# Antibody Fv mutants against a bacterial nucleotidyltransferase

Target, a bacterial nucleotidyltransferase: MSDPKVQQSLVNLEAALGRLQEALQEPEENSLVIDGTIQRFEFVLELYWKTLKRILAYGGIQTHTPRETLRQAYQARWLNDEALWLQMLDDRNRTSHLYNEAMARQIYERIKTYLPAMERTFRFLKQQFDISGGG

Starting Fv, numbered sequentially along each chain: VH: QVQLVQSGAEVKKPGASVKVSCKASGYTFTDYAINWVRQATGQGLEWMGWILGKSGVTGYAQKFQGRVTMTRNTSISTAYMELSSLRSEDTAVYYCARALSKDNLQTSAYWGQGTTVTVSS VL: QSVLTQPPSVSAAPGQKVTISCSGSSSNIKYFYWSWYQQLPGTAPKLLIYDDNQRASGIPDRFSGSKSGTSATLGITGLQTGDEADYYCGTEDIGDELEYVFGGGTKLTVL

A model of the two together, with the target as the first chain:
């Protein structure tokens, strides 16, 4: 697949993942690190589902919501664990409704599990859909 | 030290194209994106897009999609921005800027001197 | 597409403190990482602040950045005549595409 917009999406997603990885390497004692990490996770997740939506559309599958998009990506075998990805969406929604320090800490800890899964899927997407790496 | 040196001023007629060059030095060109930003006289900064040094992958601002082409030549560490179908409102100073880091593509940390493009009939 | 609103101008005397505000119009503003740029007359812009509050290399600590809700603020203390410049905020904007957006700019006059 050689669509410039798919390439652009993958580049932006890779950069966002790198910045989330950097945030997780900061000392947890700094309360700003927790909130900053959650902000980076929310940004990554927004880019992620929009990237999946774009790739699915080029394969003929239209989606309209993050949840629908993640389910279609799982059915396409791009995601290994549908429940985990849907939990990511639930955590993002929690930051929009009921948000406190204890919840922030819990989400921060779960992001440590989310990032490896996001990176694994990203490596698959890059291998399958990134023509600049096809040499 | 990071340095970006741009090509000289251009005067163009409406409907023409312009291609601005940006020669980079003082860093590994292929490790970073180059952003292009313009500034019309008496106005603010306007982001046009970026290009990755290594892959040549681009991201364009929607406003310029279809009129802008960004390229690079890694052997001479040079980025290019070409804007076609010029109009008088394209009169501006055009800047190239290196991204802050490998993962912060759009924050412009090191700027070229600017290239004045004047579009007049 | 988001619009970043800055006051057109601010002024203060040498040695004083000034703040420059920037606010976005987008409902997605909580995802934004703010940067600030200084443009001295007749020169290219220079990065002052990135990632909301991190000073770029070589920027003195009298320049500071902060974020509050949907707004960003640049602070300058110990104002000097050499600080007279245009100041721009900038942020990533996520809609259909990821883009970058600058504010309209604020002219700082040092009286």
């Amino acid at each position: 697949m050689s669509d410039p917009k798919v390439q652009q999406s993958l580049v932006n997603l890779e950069a966002a993942l790198g910045r989330l990885q950097e945030a997780l390497q900061e000392p947890e004692e700094n309360s700003l690190v927790i909130d900053g990490t959650i902000q980076r996770f929310e940004f990554v997740l927004e880019l992620y589902w929009k990237t999946l939506k774009r790739i699915l559309a080029y394969g003929g599958i239209q989606t309209h919501t993050p949840r629908e998009t993640l389910r279609q990506a799982y059915q396409a075998r791009w995601l290994n664990d549908e429940a985990l990805w849907l939990q990511m969406l639930d955590d993002r929604n929690r930051t929009s409704h009921l948000y406190n320090e204890a919840m922030a800490r819990q989400i921060y800890e779960r992001i440590k599990t989310y990032l490896p899964a996001m990176e694994r899927t990203f490596r698959f997407l890059k291998q399958q859909f990134d023509i600049s790496g096809g040499g | 030290q990071v340095q970006l040196v741009q090509s000289g001023a251009e005067v163009k007629k409406p409907g023409a194209s312009v291609k601005v060059s940006c020669k980079a030095s003082g860093y590994t060109f292929t490790d970073y994106a180059i952003n292009w930003v313009r500034q019309a006289t008496g106005q603010g900064l306007e982001w046009m897009g970026w290009i990755l040094g290594k892959s040549g992958v681009t991201g364009y601002a929607q406003k310029f999609q279809g009129r802008v082409t960004m390229t690079r030549n890694t052997s001479i560490s040079t980025a290019y921005m070409e804007l076609s179908s010029l109009r008088s409102e394209d009169t501006a100073v055009y800047y190239c800027a290196r991204a802050l880091s490998k993962d912060n593509l759009q924050t412009s940390a090191y700027w070229g001197q600017g290239t004045t493009v004047t579009v007049s009939s | 597409q988001s619009v970043l609103t800055q006051p057109p101008s601010v002024s203060a005397a040498p040695g004083q403190k000034v703040t420059i505000s920037c606010s976005g119009s987008s409902s997605n503003i909580k995802y934004f990482y703010w940067s600030w740029y200084q443009q001295l007359p007749g020169t290219a812009p220079k990065l002052l602040i990135y990632d909301d509050n991190q000073r770029a290399s070589g920027i003195p600590d009298r320049f500071s950045g902060s974020k509050s809700g949907t707004s960003a603020t640049l602070g300058i203390t110990g104002l000097q005549t050499g600080d007279e410049a245009d100041y721009y905020c900038g942020t990533e904007d996520i809609g259909d595409e990821l883009e970058y957006v600058f504010g309209g700019g604020t002219k700082l006059t040092v009286l």

All structures and binding effects described here, however plausible, were computed rather than measured.

## 1. Heavy-chain Thr58 to Pro

Predicted binding by the Thr58 to Pro mutant fell far behind that of the starting design. Both residues only grazed target Gln8, so the contacts did not explain the drop. Proline may have strained the CDR-H2 backbone.

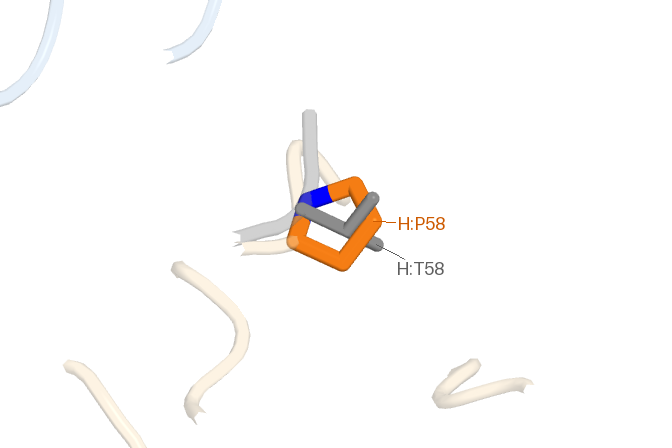
Heavy-chain Thr58 to Pro, with the old side chain gray and the new one orange; target residues, blue in other close-ups, were too distant to draw. In every panel, a dashed line is a polar contact in that particular model; the text goes by what most predictions agree on, which may be fewer bonds.

## 2. Light-chain Tyr31 to Asn

Carrying Tyr31 to Asn, the Fv was predicted to bind far worse than the working design, still the starting sequence. The CDR-L1 tyrosine had rested against target Glu42 and Phe43, and the mutant could not be placed reliably. Small, polar asparagine probably could not replace the ring's broad surface.

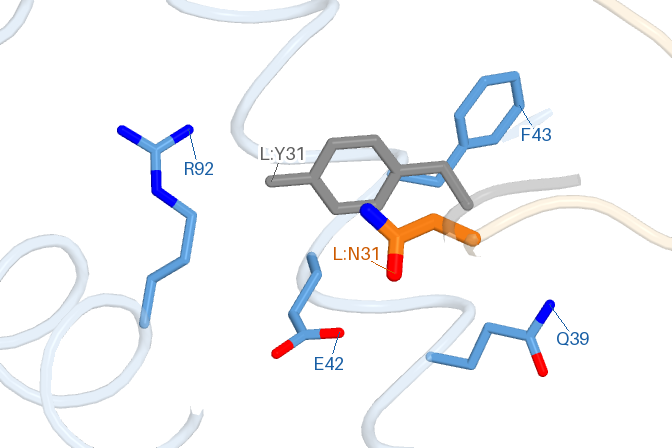
Light-chain Tyr31 to Asn, overlaid on the earlier pose, with target Gln39, Glu42, Phe43 and Arg92.

## 3. Light-chain Lys30 to Asn

The Lys30 to Asn mutant was modelled as a severely compromised binder relative to the working design, with an uncertain pose. The CDR-L1 lysine had only brushed target Ser96, too little contact to explain the loss.

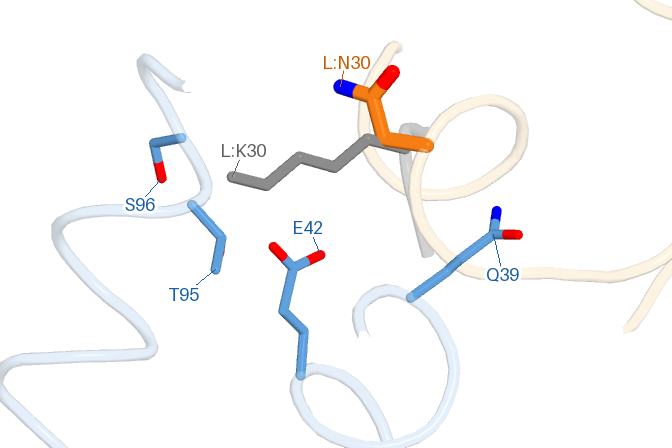
Light-chain Lys30 to Asn, with target Gln39, Glu42, Thr95 and Ser96.

## 4. Light-chain Tyr33 to Phe

Computed binding by the Tyr33 to Phe mutant surpassed that of the working design, and the mutation was kept. In CDR-L1, tyrosine had lain against target Arg19, Gln39 and Arg40, hydrogen-bonding to the Arg40 backbone. Phenylalanine gave up that bond, kept those neighbours and added target Phe43, suggesting that a nonpolar ring suited the site better.

Elsewhere, heavy-chain Gln106 gained a hydrogen bond to target Asn12. Light-chain Phe32 reached target Glu46, while light-chain Ile94 left target Glu46 and Leu47.

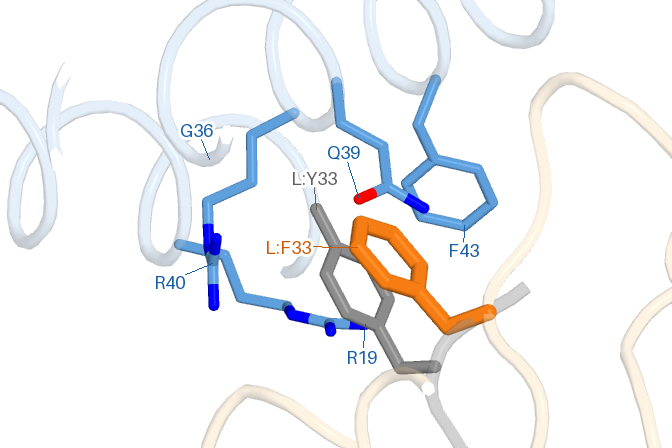
Light-chain Tyr33 to Phe, with target Arg19, Gln39, Arg40 and Phe43.

## 5. Light-chain Phe33 to Arg

With Phe33 to Arg, the Fv was expected to bind worse than the new working design. Arginine still met target Arg19 and Phe43 but lost Gln39 and Arg40, and its positive charge sat close to Arg19, probably causing repulsion. Heavy-chain Trp50 also lost contact with target Gln8.

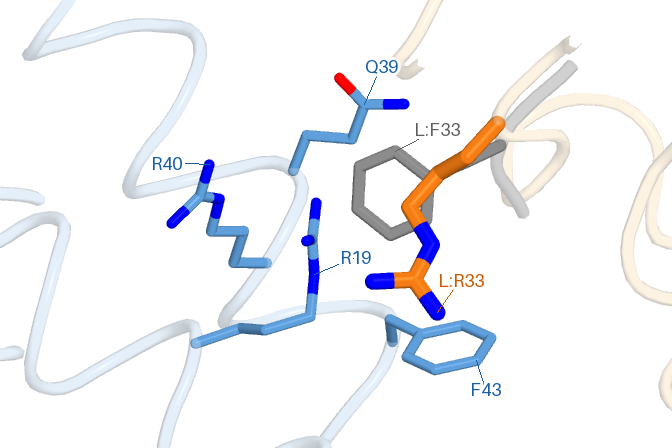
Light-chain Phe33 to Arg, with target Arg19, Gln39, Arg40 and Phe43.

## 6. Light-chain Asp96 to Phe

The Asp96 to Phe mutant behaved in the prediction as a much poorer binder than the working design. The CDR-L3 aspartate had made a backbone hydrogen bond to target Arg54, whereas the mutant had no dependable pose. A bulky, neutral ring may have disturbed the loop or removed a helpful charge near that arginine.

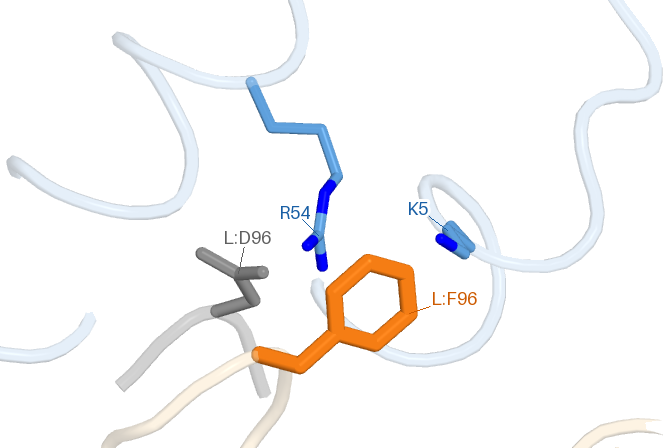
Light-chain Asp96 to Phe, overlaid on the earlier pose, with target Lys5 and Arg54.

## 7. Heavy-chain Gln106 to Ser

Predicted binding by the Gln106 to Ser mutant trailed that of the working design by a wide margin. The CDR-H3 glutamine had hydrogen-bonded to target Asn12, while serine, probably too short to reach, made no lasting contact. The Fv shifted on the target, and light-chain Glu97 lost its hydrogen bond to target Gln8.

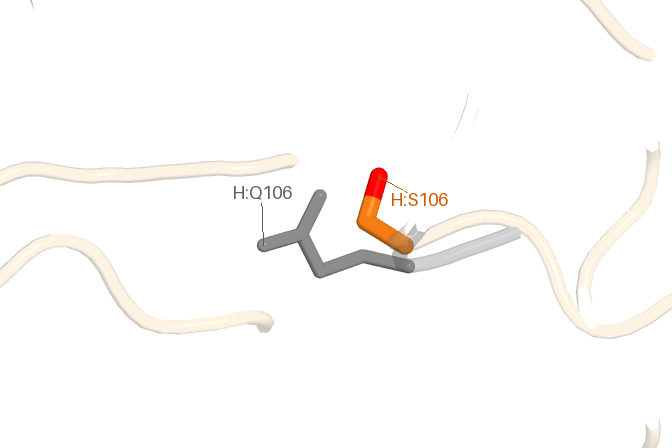
Heavy-chain Gln106 to Ser, with the old binder overlaid on the new pose and no target residue near enough to draw.

## 8. Light-chain Glu97 to Asp

Carrying Glu97 to Asp, the Fv was predicted to bind better than the working design, and replaced it. The CDR-L3 glutamate had formed a hydrogen bond to target Gln8 and a salt bridge with Arg54. Aspartate kept that bridge and settled against target Lys5, pairing with its charge too. The shorter acid apparently fitted these basic residues better.

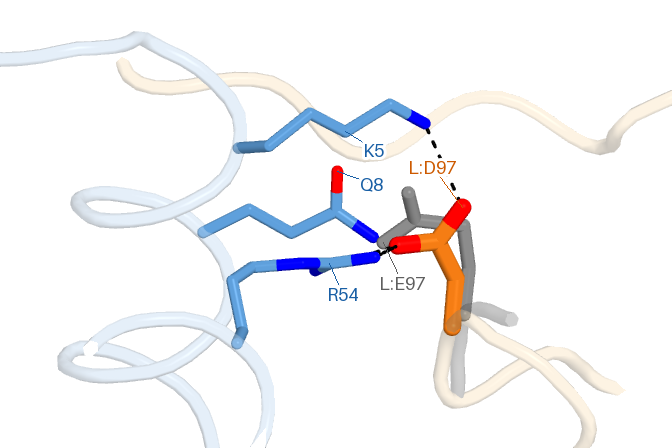
Light-chain Glu97 to Asp, with target Lys5, Gln8 and Arg54.

## 9. Heavy-chain Thr58 to Leu

The Thr58 to Leu mutant was modelled as roughly equivalent to the working design and was not kept. Leucine, like threonine, only skimmed target Gln8, and heavy-chain Trp50 lost its contact there. This tolerance suggested that the earlier penalty came from proline itself.

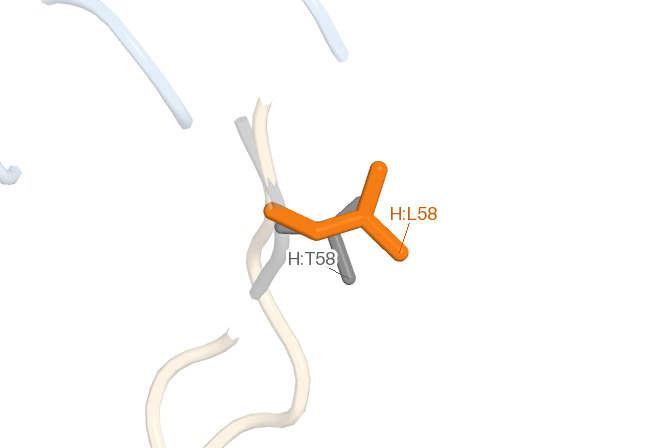
Heavy-chain Thr58 to Leu, with no target residue near enough to draw.

## 10. Light-chain Phe33 to Tyr

Computed binding by the Phe33 to Tyr revertant trailed that of the working design. The ring still met target Arg19, Gln39 and Phe43 but lost Arg40, whose salt bridge with light-chain Asp51 also disappeared. Again the hydroxyl seemed a poor fit.

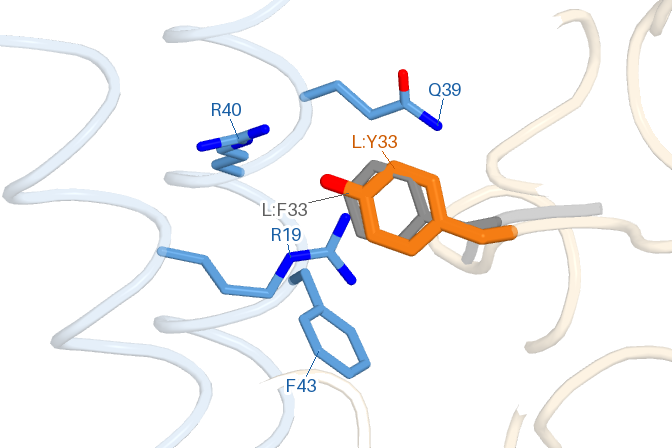
Light-chain Phe33 to Tyr, with target Arg19, Gln39, Arg40 and Phe43.

## 11. Light-chain Leu98 to Ala

With Leu98 to Ala, the Fv was expected to bind far worse than the working design. The CDR-L3 leucine had nestled against target Asn12 and Leu47, and the mutant yielded no trustworthy pose. Trimming it to a methyl group probably left a gap in the packing.

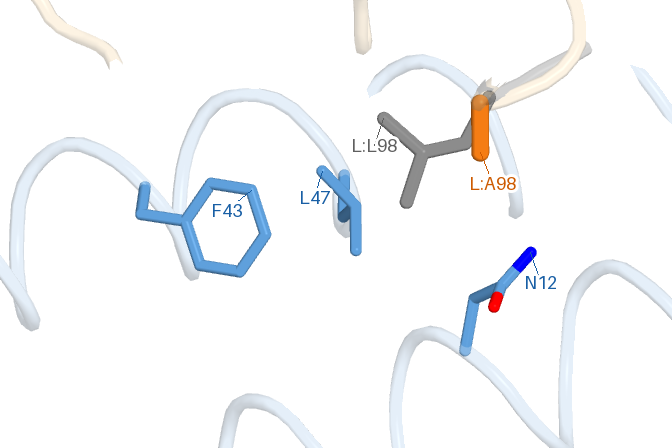
Light-chain Leu98 to Ala, overlaid on the earlier pose, with target Asn12, Phe43 and Leu47.

## 12. Light-chain Tyr31 to Trp and Asp52 to His

The mutant combining Tyr31 to Trp and Asp52 to His was a predicted near-equal of the working design and was set aside. Tryptophan retained target Glu42 and Arg92 but lost Glu46. In CDR-L2, histidine preserved the hydrogen bond to target Gln39 and added packing there.

Light-chain Glu92 and Ile94 gained target Phe43, and Ile94 replaced light-chain Phe32 against target Glu46. Heavy-chain Trp50 and Asp103 lost target Gln8 and Arg19, respectively. Another aromatic seemed tolerable at position 31, although the mutations could have offset each other.

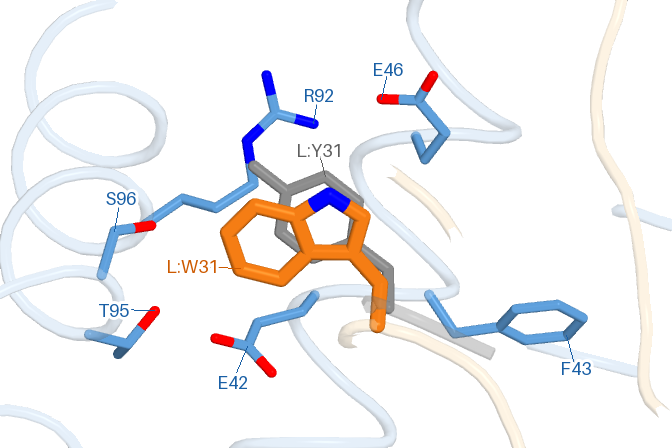
Light-chain Tyr31 to Trp, with target Glu42, Phe43, Glu46 and Arg92.

## 13. Heavy-chain Asn104 to Ser and Leu105 to Asp

Predicted binding with Asn104 to Ser and Leu105 to Asp fell far below that of the working design. In CDR-H3, asparagine had leaned on target Arg19 and leucine on Ala15; the mutant's placement was uncertain. Burying a charge against alanine may have been costly, but neither mutation was tested alone.

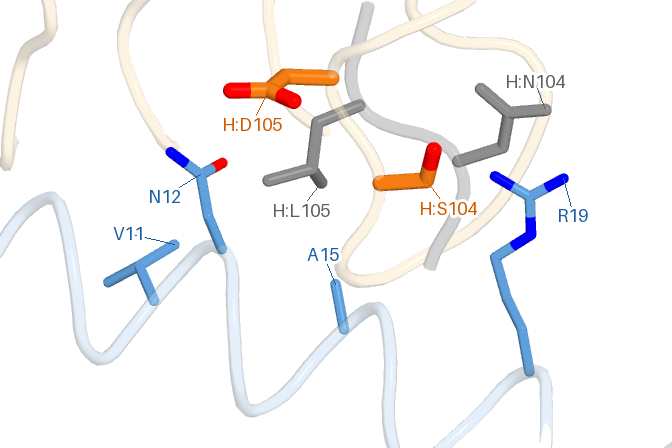
Heavy-chain Asn104 to Ser and Leu105 to Asp, overlaid on the earlier pose, with target Val11, Asn12, Ala15 and Arg19.

## 14. Heavy-chain Leu52 to Met and light-chain Phe32 to Gly

Carrying Leu52 to Met and Phe32 to Gly, the Fv was computed to bind better than the working design, and both mutations were kept. Methionine in CDR-H2 covered target Val11, as leucine had. Glycine in CDR-L1 gave up phenylalanine's backbone hydrogen bond to target Gln39 and its contacts with Phe43 and Glu46.

Light-chain Tyr31 gained a hydrogen bond to target Arg92, and light-chain Glu92 and Ile94 reached target Phe43, although Ile94 stopped resting on target Lys50. Removing the ring may have let neighbouring residues settle closer, but the gain could not be assigned to either mutation.

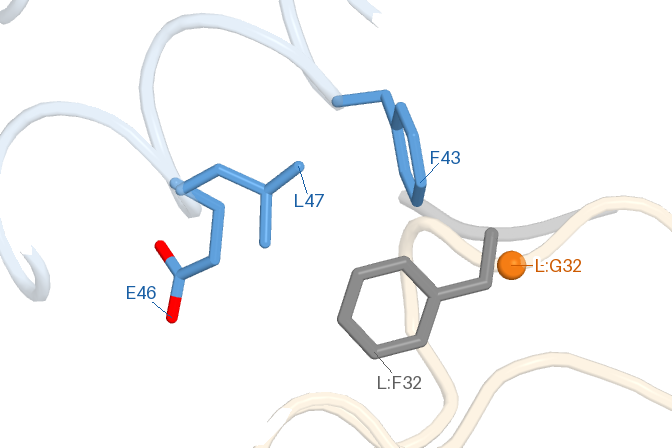
Light-chain Phe32 to Gly, with target Phe43, Glu46 and Leu47.

## 15. Heavy-chain Asp103 to Phe and light-chain Asp52 to Ser

The mutant with Asp103 to Phe and Asp52 to Ser was modelled as comparable to the working design and was not adopted. In CDR-H3, phenylalanine kept target Ala15 and Gly18 and added Glu22, while the light-chain serine lost the hydrogen bond to target Gln39. Target Gln8 gained contact with heavy-chain Val57 and a backbone hydrogen bond from heavy-chain Thr58, but lost its bond to light-chain Asp97. Gains and losses may have cancelled.

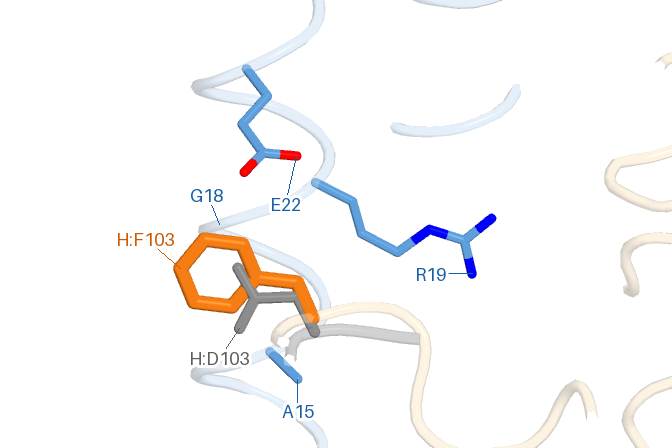
Heavy-chain Asp103 to Phe, with target Ala15, Gly18, Arg19 and Glu22.

## Final design

Mutant 14 was the best overall, carrying heavy-chain Leu52 to Met and light-chain Phe32 to Gly, Tyr33 to Phe and Glu97 to Asp. It was predicted to bind far better than the start, with a confidently modelled interface.

Final sequence: VH: QVQLVQSGAEVKKPGASVKVSCKASGYTFTDYAINWVRQATGQGLEWMGWIMGKSGVTGYAQKFQGRVTMTRNTSISTAYMELSSLRSEDTAVYYCARALSKDNLQTSAYWGQGTTVTVSS VL: QSVLTQPPSVSAAPGQKVTISCSGSSSNIKYGFWSWYQQLPGTAPKLLIYDDNQRASGIPDRFSGSKSGTSATLGITGLQTGDEADYYCGTEDIGDDLEYVFGGGTKLTVL

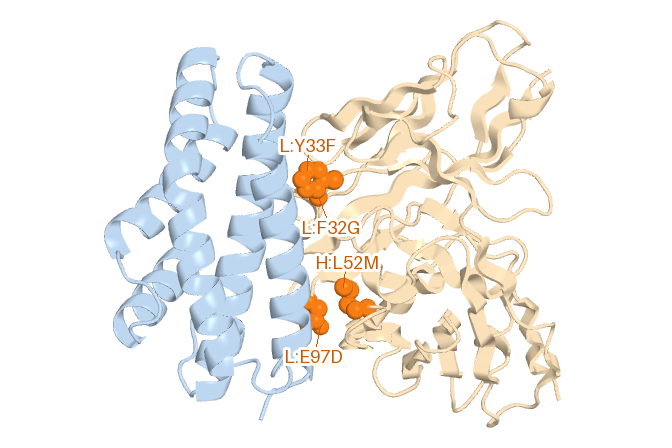
The final complex, with the target pale blue, the Fv pale orange and side chains that differ from the start as orange spheres.

## What the predictions favored

On this helical site, the predictions favored phenylalanine at light-chain 33, against target Arg19, Gln39, Arg40 and Phe43, and a short acid at light-chain 97, beside target Lys5 and Arg54. They also favored an aromatic at light-chain 31, leucine's bulk at light-chain 98 and glutamine's reach from heavy-chain 106 to target Asn12. Heavy-chain Met52 with light-chain Gly32 was supported only as a pair, as was retaining heavy-chain Asn104 and Leu105.

The predictions disfavored a hydroxyl or positive charge at light-chain 33, small replacements at light-chain 31 and 98 or heavy-chain 106, and phenylalanine at light-chain 96. They also penalized proline at heavy-chain 58 and asparagine at light-chain 30, so sparse contact with the target did not make a position safe to change.